Scientist: The target is a type II toxin-antitoxin system VapC family toxin.

Target sequence: MKYFLDTTFIVALFVSNDQWHSQSLKVYNRIKNHELVISNLVIAETVTVLKNKLKTKDISEIYNNLGNIFRVIDDNLIFDEAMDIFTKYDSTISFFDAMYVAVSKKEGINEIVSFDSDFDKIDGIVRVH

Starting minibinder: QRDSALNLAIIIAKIDKRNNPDDKKDVEDYAAFIASILFDDDDDVDEEEIDKITEELLKKINQ

Co-folded model of the target and the binder:
Amino acid sequence: MKYFLDTTFIVALFVSNDQWHSQSLKVYNRIKNHELVISNLVIAETVTVLKNKLKTKDISEIYNNLGNIFRVIDDNLIFDEAMDIFTKYDSTISFFDAMYVAVSKKEGINEIVSFDSDFDKIDGIVRVH
Amino acid sequence: QRDSALNLAIIIAKIDKRNNPDDKKDVEDYAAFIASILFDDDDDVDEEEIDKITEELLKKINQ
């Protein structure tokens, strides 16, 4: 089975005082033997979010290891599909979330691992938390 | 996928140690916590195996 991991989950894994840290470890243990997928945009958003939470050395170590822990997929050519999703939901999800839905659907991934409940309203997506 | 879980555990534990450098007991407790969650198999909990993983984590983060 394939799981797409969003930024809320990745941040929760690496930030020990995140409200979801313990839960993120439990979820990871449950899914760890499956294909765990992130996109280039998840990497960029994660590094950006972490600037207020961790020191630069820690952020750099995380960045250098994301591709060793998770499968990184390319989301360069998904903007039109993401815009269609963003429009379908009347801008009630972020464009970042629309990108994550679009790339997941393109890759045949129906399960998004996230602590963001906005994914619960998305047709064809099951949120894992 | 045990290798990926161990790599994740080492990174998280190293970050915790860097942010709590003067509290050896908290670093050791956190390593045990990580090991107990990330390597808890649903079929059977093997405390001896979790203890071995905890010691491996502590060894790796002190390198």

Colleague: All structures and outcomes here are computed predictions, not measurements.

Scientist: What happens to binding if we go with I15L in the binder?

Colleague: Predicted binding is roughly unchanged. Either side chain on the first helix rests against the target's Asp58 and Ile62, suggesting that these similarly sized hydrocarbons do the same job. Ile15 stays.

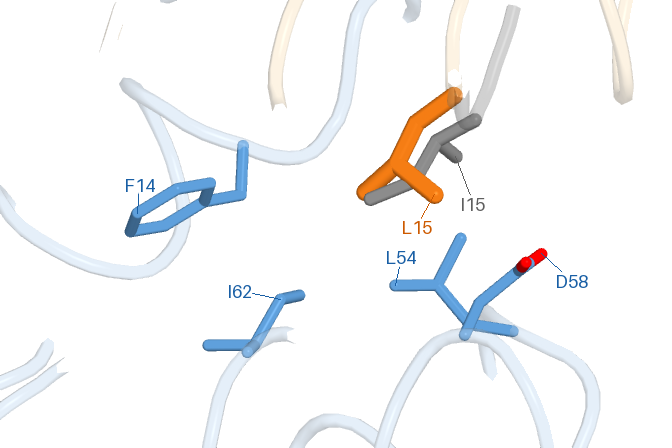
I15L, with the old side chain gray, the new one orange, and target Phe14, Leu54, Asp58 and Ile62 blue. Throughout, dashed lines are the polar contacts of just the one model drawn; the text counts only contacts that most of the models share.

Scientist: Does the N7L mutant bind better or worse than the starting design?

Colleague: Better, by prediction. Asn7, on the first helix, only grazes target Ile69, whereas leucine lies against Asn65, Asn68 and Ile69, probably burying more nonpolar surface. This becomes the best design so far, on which further substitutions build.

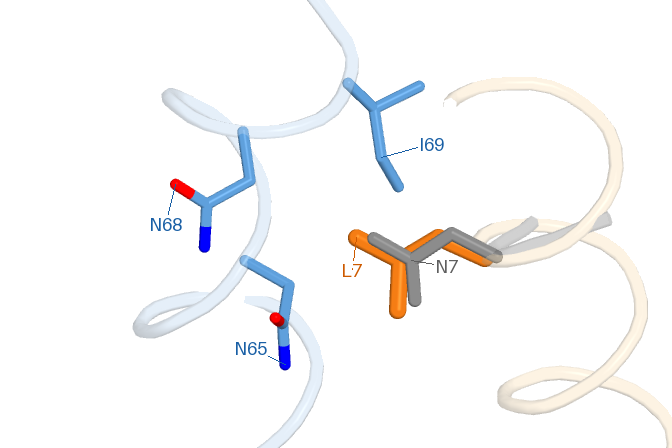
N7L beside target Asn65, Asn68 and Ile69.

Scientist: How would you classify I11L, R18G and N19S together?

Colleague: Strongly affinity-reducing, as modelled. Gly18 gives up arginine's salt bridges to target Asp58 and Glu61, and may loosen the first helix. Ser19 loses faint contacts, while Leu11 adds target Glu61 to Phe14 and Asn65. The three effects can't be separated here.

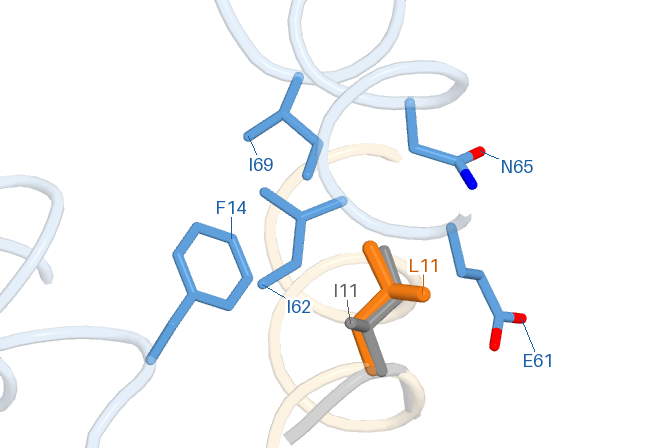
I11L among target Phe14, Glu61 and Asn65.

Scientist: Could S4L, L7F and D40N weaken the interaction?

Colleague: Yes, the predicted loss is large. Leu4 only brushes target Ile69, where serine sits snugly, and Phe7 loses target Asn68. In the binder's loop, Asn40 drops the backbone hydrogen bond to target Asn29. The bulkier helix residues may fit this patch poorly.

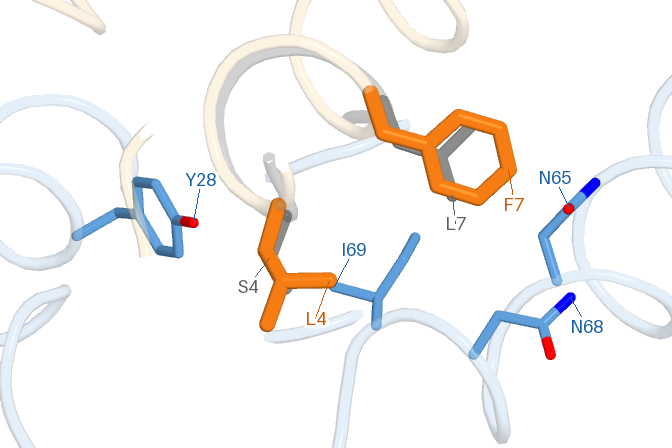
L7F and S4L near target Tyr28, Asn65, Asn68 and Ile69.

Scientist: Your verdict on S4N, F33R and I37M: help, hindrance or neither?

Colleague: A major hindrance, by prediction. On the second helix, Phe33 leans on target Leu25, but charged Arg33 finds no lasting partner. Asn4 adds a hydrogen bond to target Ile69's backbone, and Met37 trades target Lys26 for Ser22. Lost hydrophobic cover is a plausible cause, though it isn't isolated.

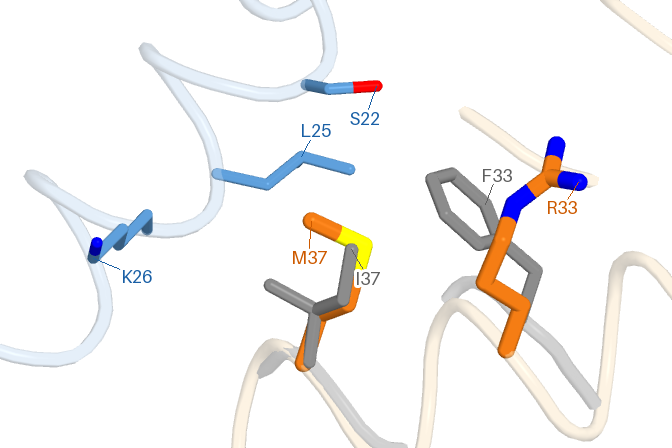
I37M and F33R near target Ser22, Leu25 and Lys26.

Scientist: What happens with Q1E, A5F and L38W?

Colleague: Predicted binding gets much weaker. Leu38 nestles against target Leu25 and Tyr28, with a backbone hydrogen bond to Lys32. Tryptophan keeps none of this, perhaps being too large. Phe5 reaches target Lys32 but loses alanine's backbone hydrogen bond to Tyr28, and Glu1 sheds glutamine's light contacts.

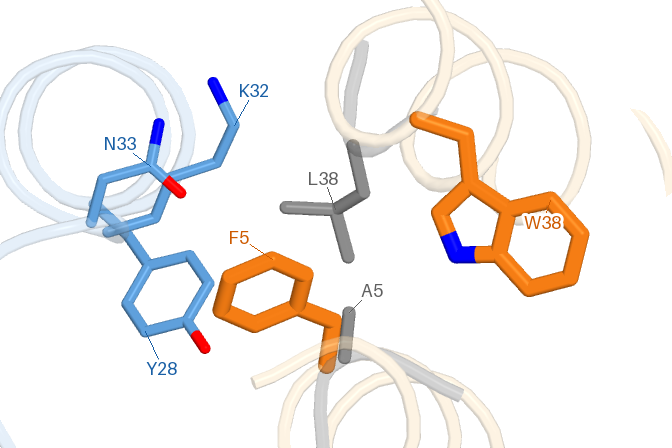
L38W and A5F near target Tyr28, Lys32 and Asn33, with the old binder overlaid on the new pose.

Scientist: I'm deciding whether to order N20F. Is it better or worse than the best design so far?

Colleague: Far worse, as computed. Neither residue at this loop position steadily touches the target. Elsewhere, binder Leu7 loses target Asn65 while other contacts form, so the contacts don't really explain the drop.

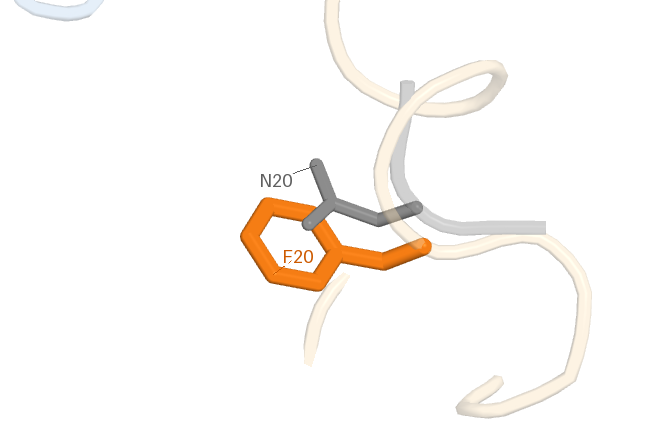
N20F, with no target residue close enough to draw.

Scientist: Is I11L alone affinity-enhancing, affinity-reducing or neutral?

Colleague: Sharply affinity-reducing, in the prediction. Leucine keeps target Phe14 and Asn65 and adds Glu61, yet binder Ile37, Leu38 and Asp40 lose contacts with target Lys26, Leu25 and Asn29, respectively. Isoleucine's branching near the backbone may help seat the whole binder.

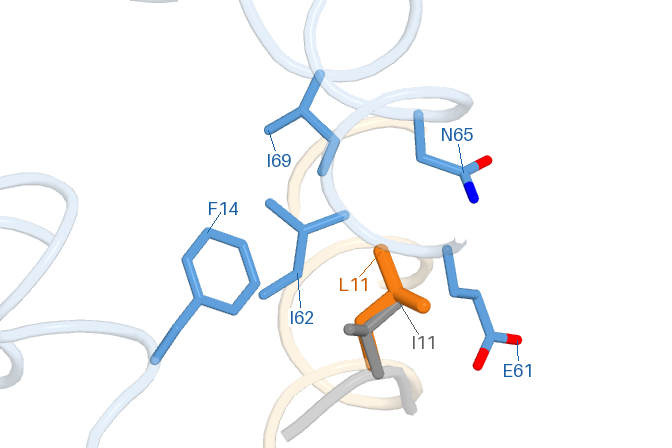
I11L beside target Phe14, Glu61, Ile62 and Asn65.

Scientist: Could I15T, N19S and Y30K weaken binding?

Colleague: Yes, it's expected to fall greatly. The smaller, polar Thr15 loses target Ile62, and Ser19 has no steady partner. On the second helix, Lys30 gives up tyrosine's contact with target Ser16 and hydrogen bond to His21. Binder Arg18 also loses its salt bridge to target Asp58. Any of these could contribute.

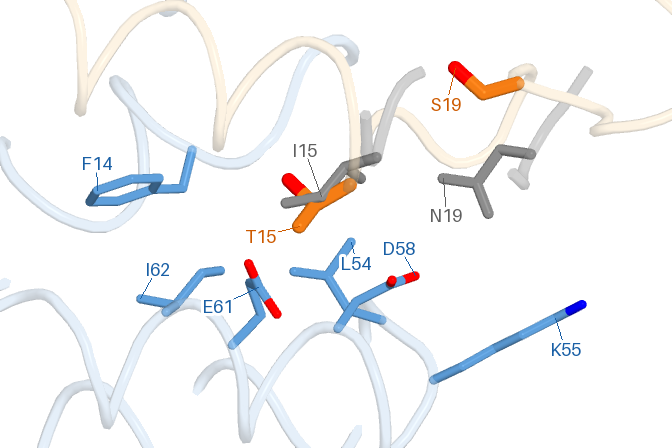
I15T and N19S near target Leu54, Lys55, Asp58 and Ile62.

Scientist: Would Q1E, L8R and I37P help or hinder?

Colleague: They hinder predicted binding severely, and the binder can't be placed reliably, so the new contacts are unknown. Arginine presumably brings charge where Leu8 meets target Phe14 and Tyr28, while proline may distort the helix where Ile37 meets target Leu25 and Lys26. Gln1 has little contact to lose.

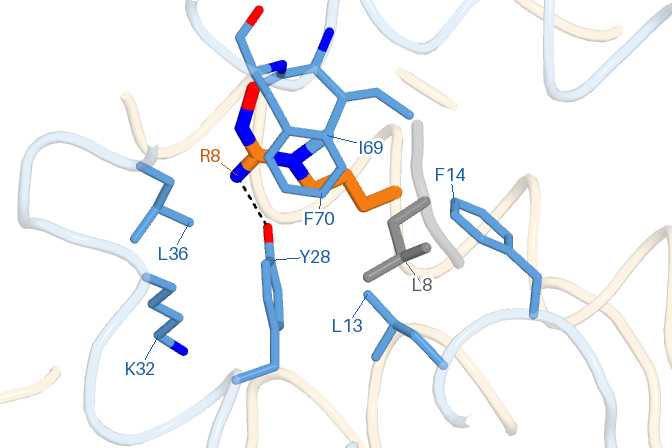
L8R with target Leu13, Phe14, Tyr28 and Ile69.

Scientist: What happens if we go with I11L, Y30K and I37K?

Colleague: Modelled binding gets weaker. Leu11 again adds target Glu61, Lys30 loses target Ser16 and His21, and Lys37 keeps target Leu25 but loses Lys26 and Asn29. The drop is smaller than with I11L alone, which the contacts don't explain.

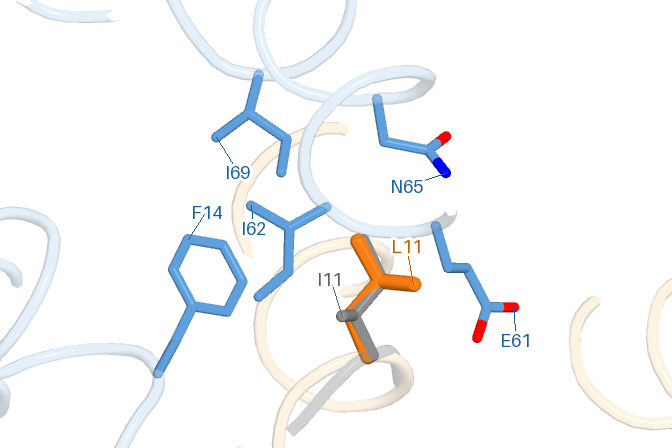
I11L surrounded by target Phe14, Glu61, Asn65 and Ile69.

Scientist: Does a mutant with K14M, I37M and D40T bind better or worse?

Colleague: Better; predicted binding improves. Met37 keeps isoleucine's contacts with target Leu25, Lys26 and Asn29 and also reaches Ser22. Thr40 preserves the backbone hydrogen bond to target Asn29, while Met14, on the first helix, surrenders lysine's salt bridge to target Glu61. Methionine's flexible reach at 37 may help, but I37M also appears in an earlier losing mutant, and no substitution is isolated. All three join N7L in the best design so far.

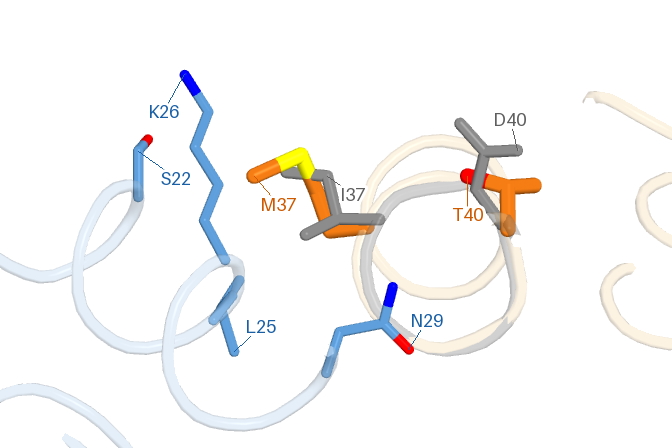
I37M and D40T beside target Ser22, Leu25, Lys26 and Asn29.

Scientist: How would you classify N20F on this new background?

Colleague: Strongly affinity-reducing, by prediction. Unlike asparagine, Phe20 now touches target Val15, Asn17 and Leu54, but binder Ser4, Leu7 and Arg18 lose contacts. Since it fares badly with or without target contact, the loop may need asparagine for its shape.

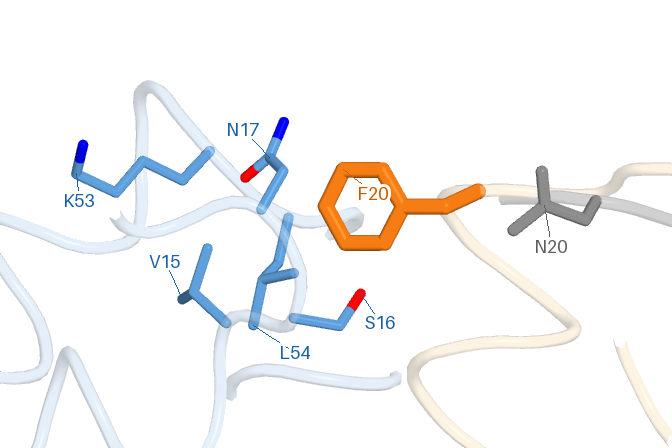
N20F near target Val15, Asn17 and Leu54, with the old binder overlaid on the new pose.

Scientist: Could A5D weaken the interaction?

Colleague: Yes, greatly, as modelled. Early in the first helix, Ala5 sits against target Tyr28 and makes a backbone hydrogen bond to it. Aspartate still touches and hydrogen-bonds to that tyrosine, and adds a salt bridge to target Lys32, while binder Met37 loses target Ser22. Accommodating a larger, charged group may cost more than the bridge returns.

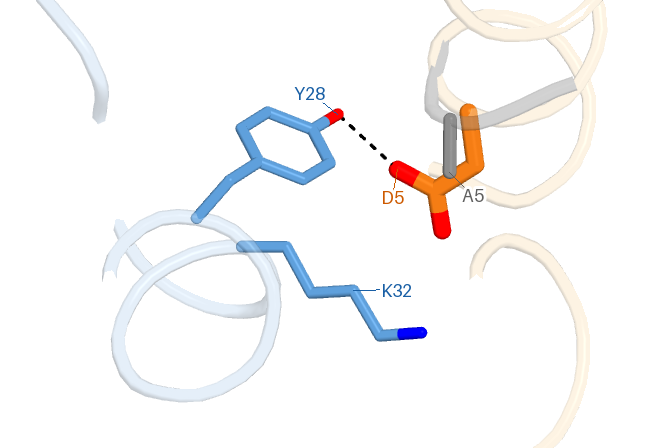
A5D beside target Tyr28 and Lys32.

Scientist: What's your verdict on I15E, F33L and F39W?

Colleague: A large predicted hindrance, with no trustworthy bound arrangement to inspect. Glutamate might be repelled by target Asp58, which Ile15 touches along with Ile62. Leu33 might cover target Leu25 less well than phenylalanine, while Trp39 enlarges a loop residue that only skims target Asn29 and Lys32.

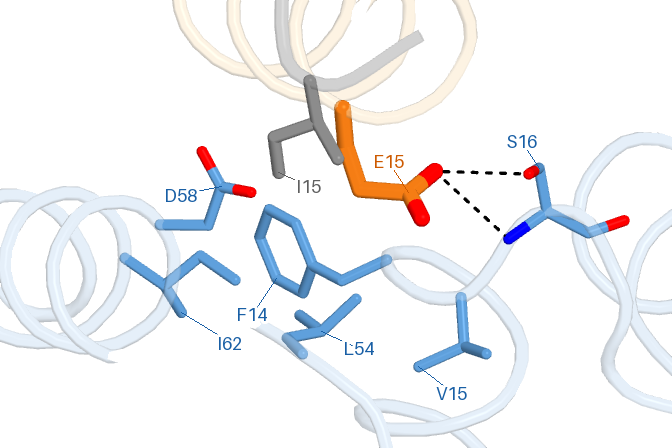
I15E with target Phe14, Leu54, Asp58 and Ile62.

Scientist: What does A5M do to binding?

Colleague: It's predicted to get much weaker. Methionine touches target Tyr28 and Lys32 but loses alanine's backbone hydrogen bond, and binder Met37 loses its links to target Ser22 and Asn29. Together with A5D, this suggests that position 5 needs to stay small, whatever its polarity.

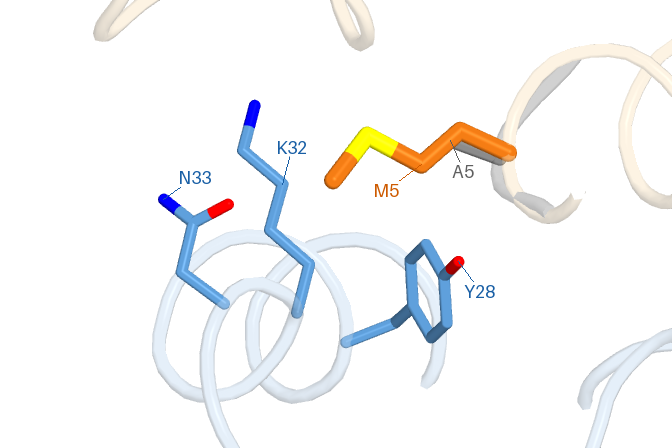
A5M near target Tyr28, Lys32 and Asn33.

Scientist: If I order S4V, should I expect better or worse binding?

Colleague: Far worse, by prediction. Valine touches target Ile69 as serine does, but binder Ala5 loses target Tyr28 and binder Leu7 loses target Asn68. A branched side chain may nudge the start of the helix out of place.

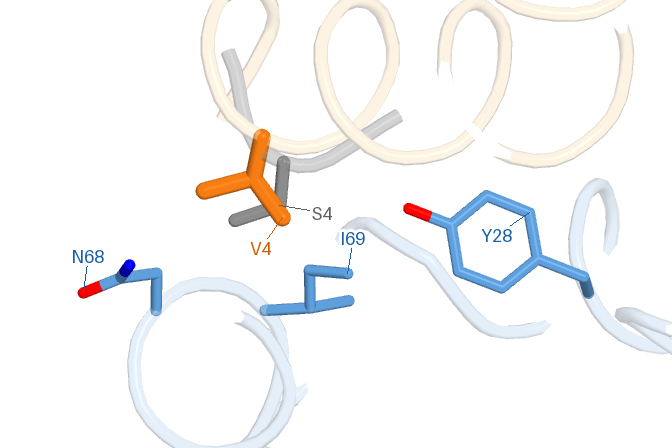
S4V beside target Tyr28, Asn68 and Ile69.

Scientist: Which design is best overall?

Colleague: The one carrying N7L, K14M, I37M and D40T. It is predicted to bind far better than the start, with a confidently modelled interface.

Its sequence: QRDSALLLAIIIAMIDKRNNPDDKKDVEDYAAFIASMLFTDDDDVDEEEIDKITEELLKKINQ

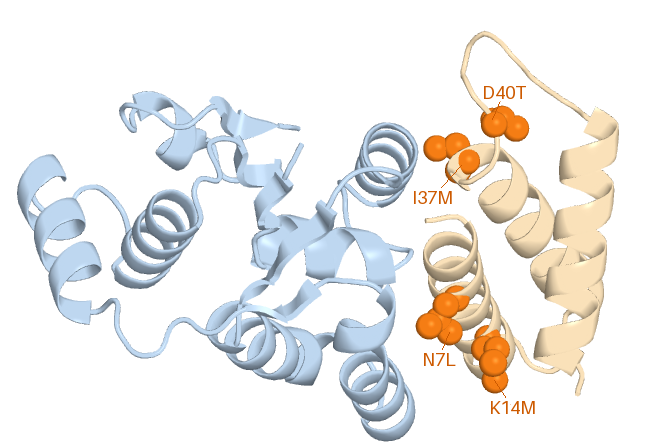
The whole complex, with the target pale blue, the binder pale orange and the side chains changed from the start as orange spheres.

Scientist: So what does this target want from a binder?

Colleague: The predictions favor a closely fitted hydrophobic face across two helices. On the first, that means Leu7 against target Asn65, Asn68 and Ile69; binder Leu8, Ile11 and Ile12 around target Phe14; and isoleucine or leucine at 15 against target Ile62. On the second, Phe33, Met37 and Leu38 gather around target Leu25.

The favored design also keeps polar links: Arg18 to target Asp58 and Glu61, Tyr30 to target His21, and backbone hydrogen bonds to target Asn29 and Lys32. Their individual worth isn't isolated, and binder Lys14's salt bridge appears dispensable.

The predictions most clearly disfavor enlarging binder Ser4 or Ala5, swapping Ile11 for leucine, or putting phenylalanine at 20. The combined mutants also suggest avoiding charge or proline in the hydrophobic face, and bulky rings at 7 and 38. New contacts tend not to pay when the existing ones slip.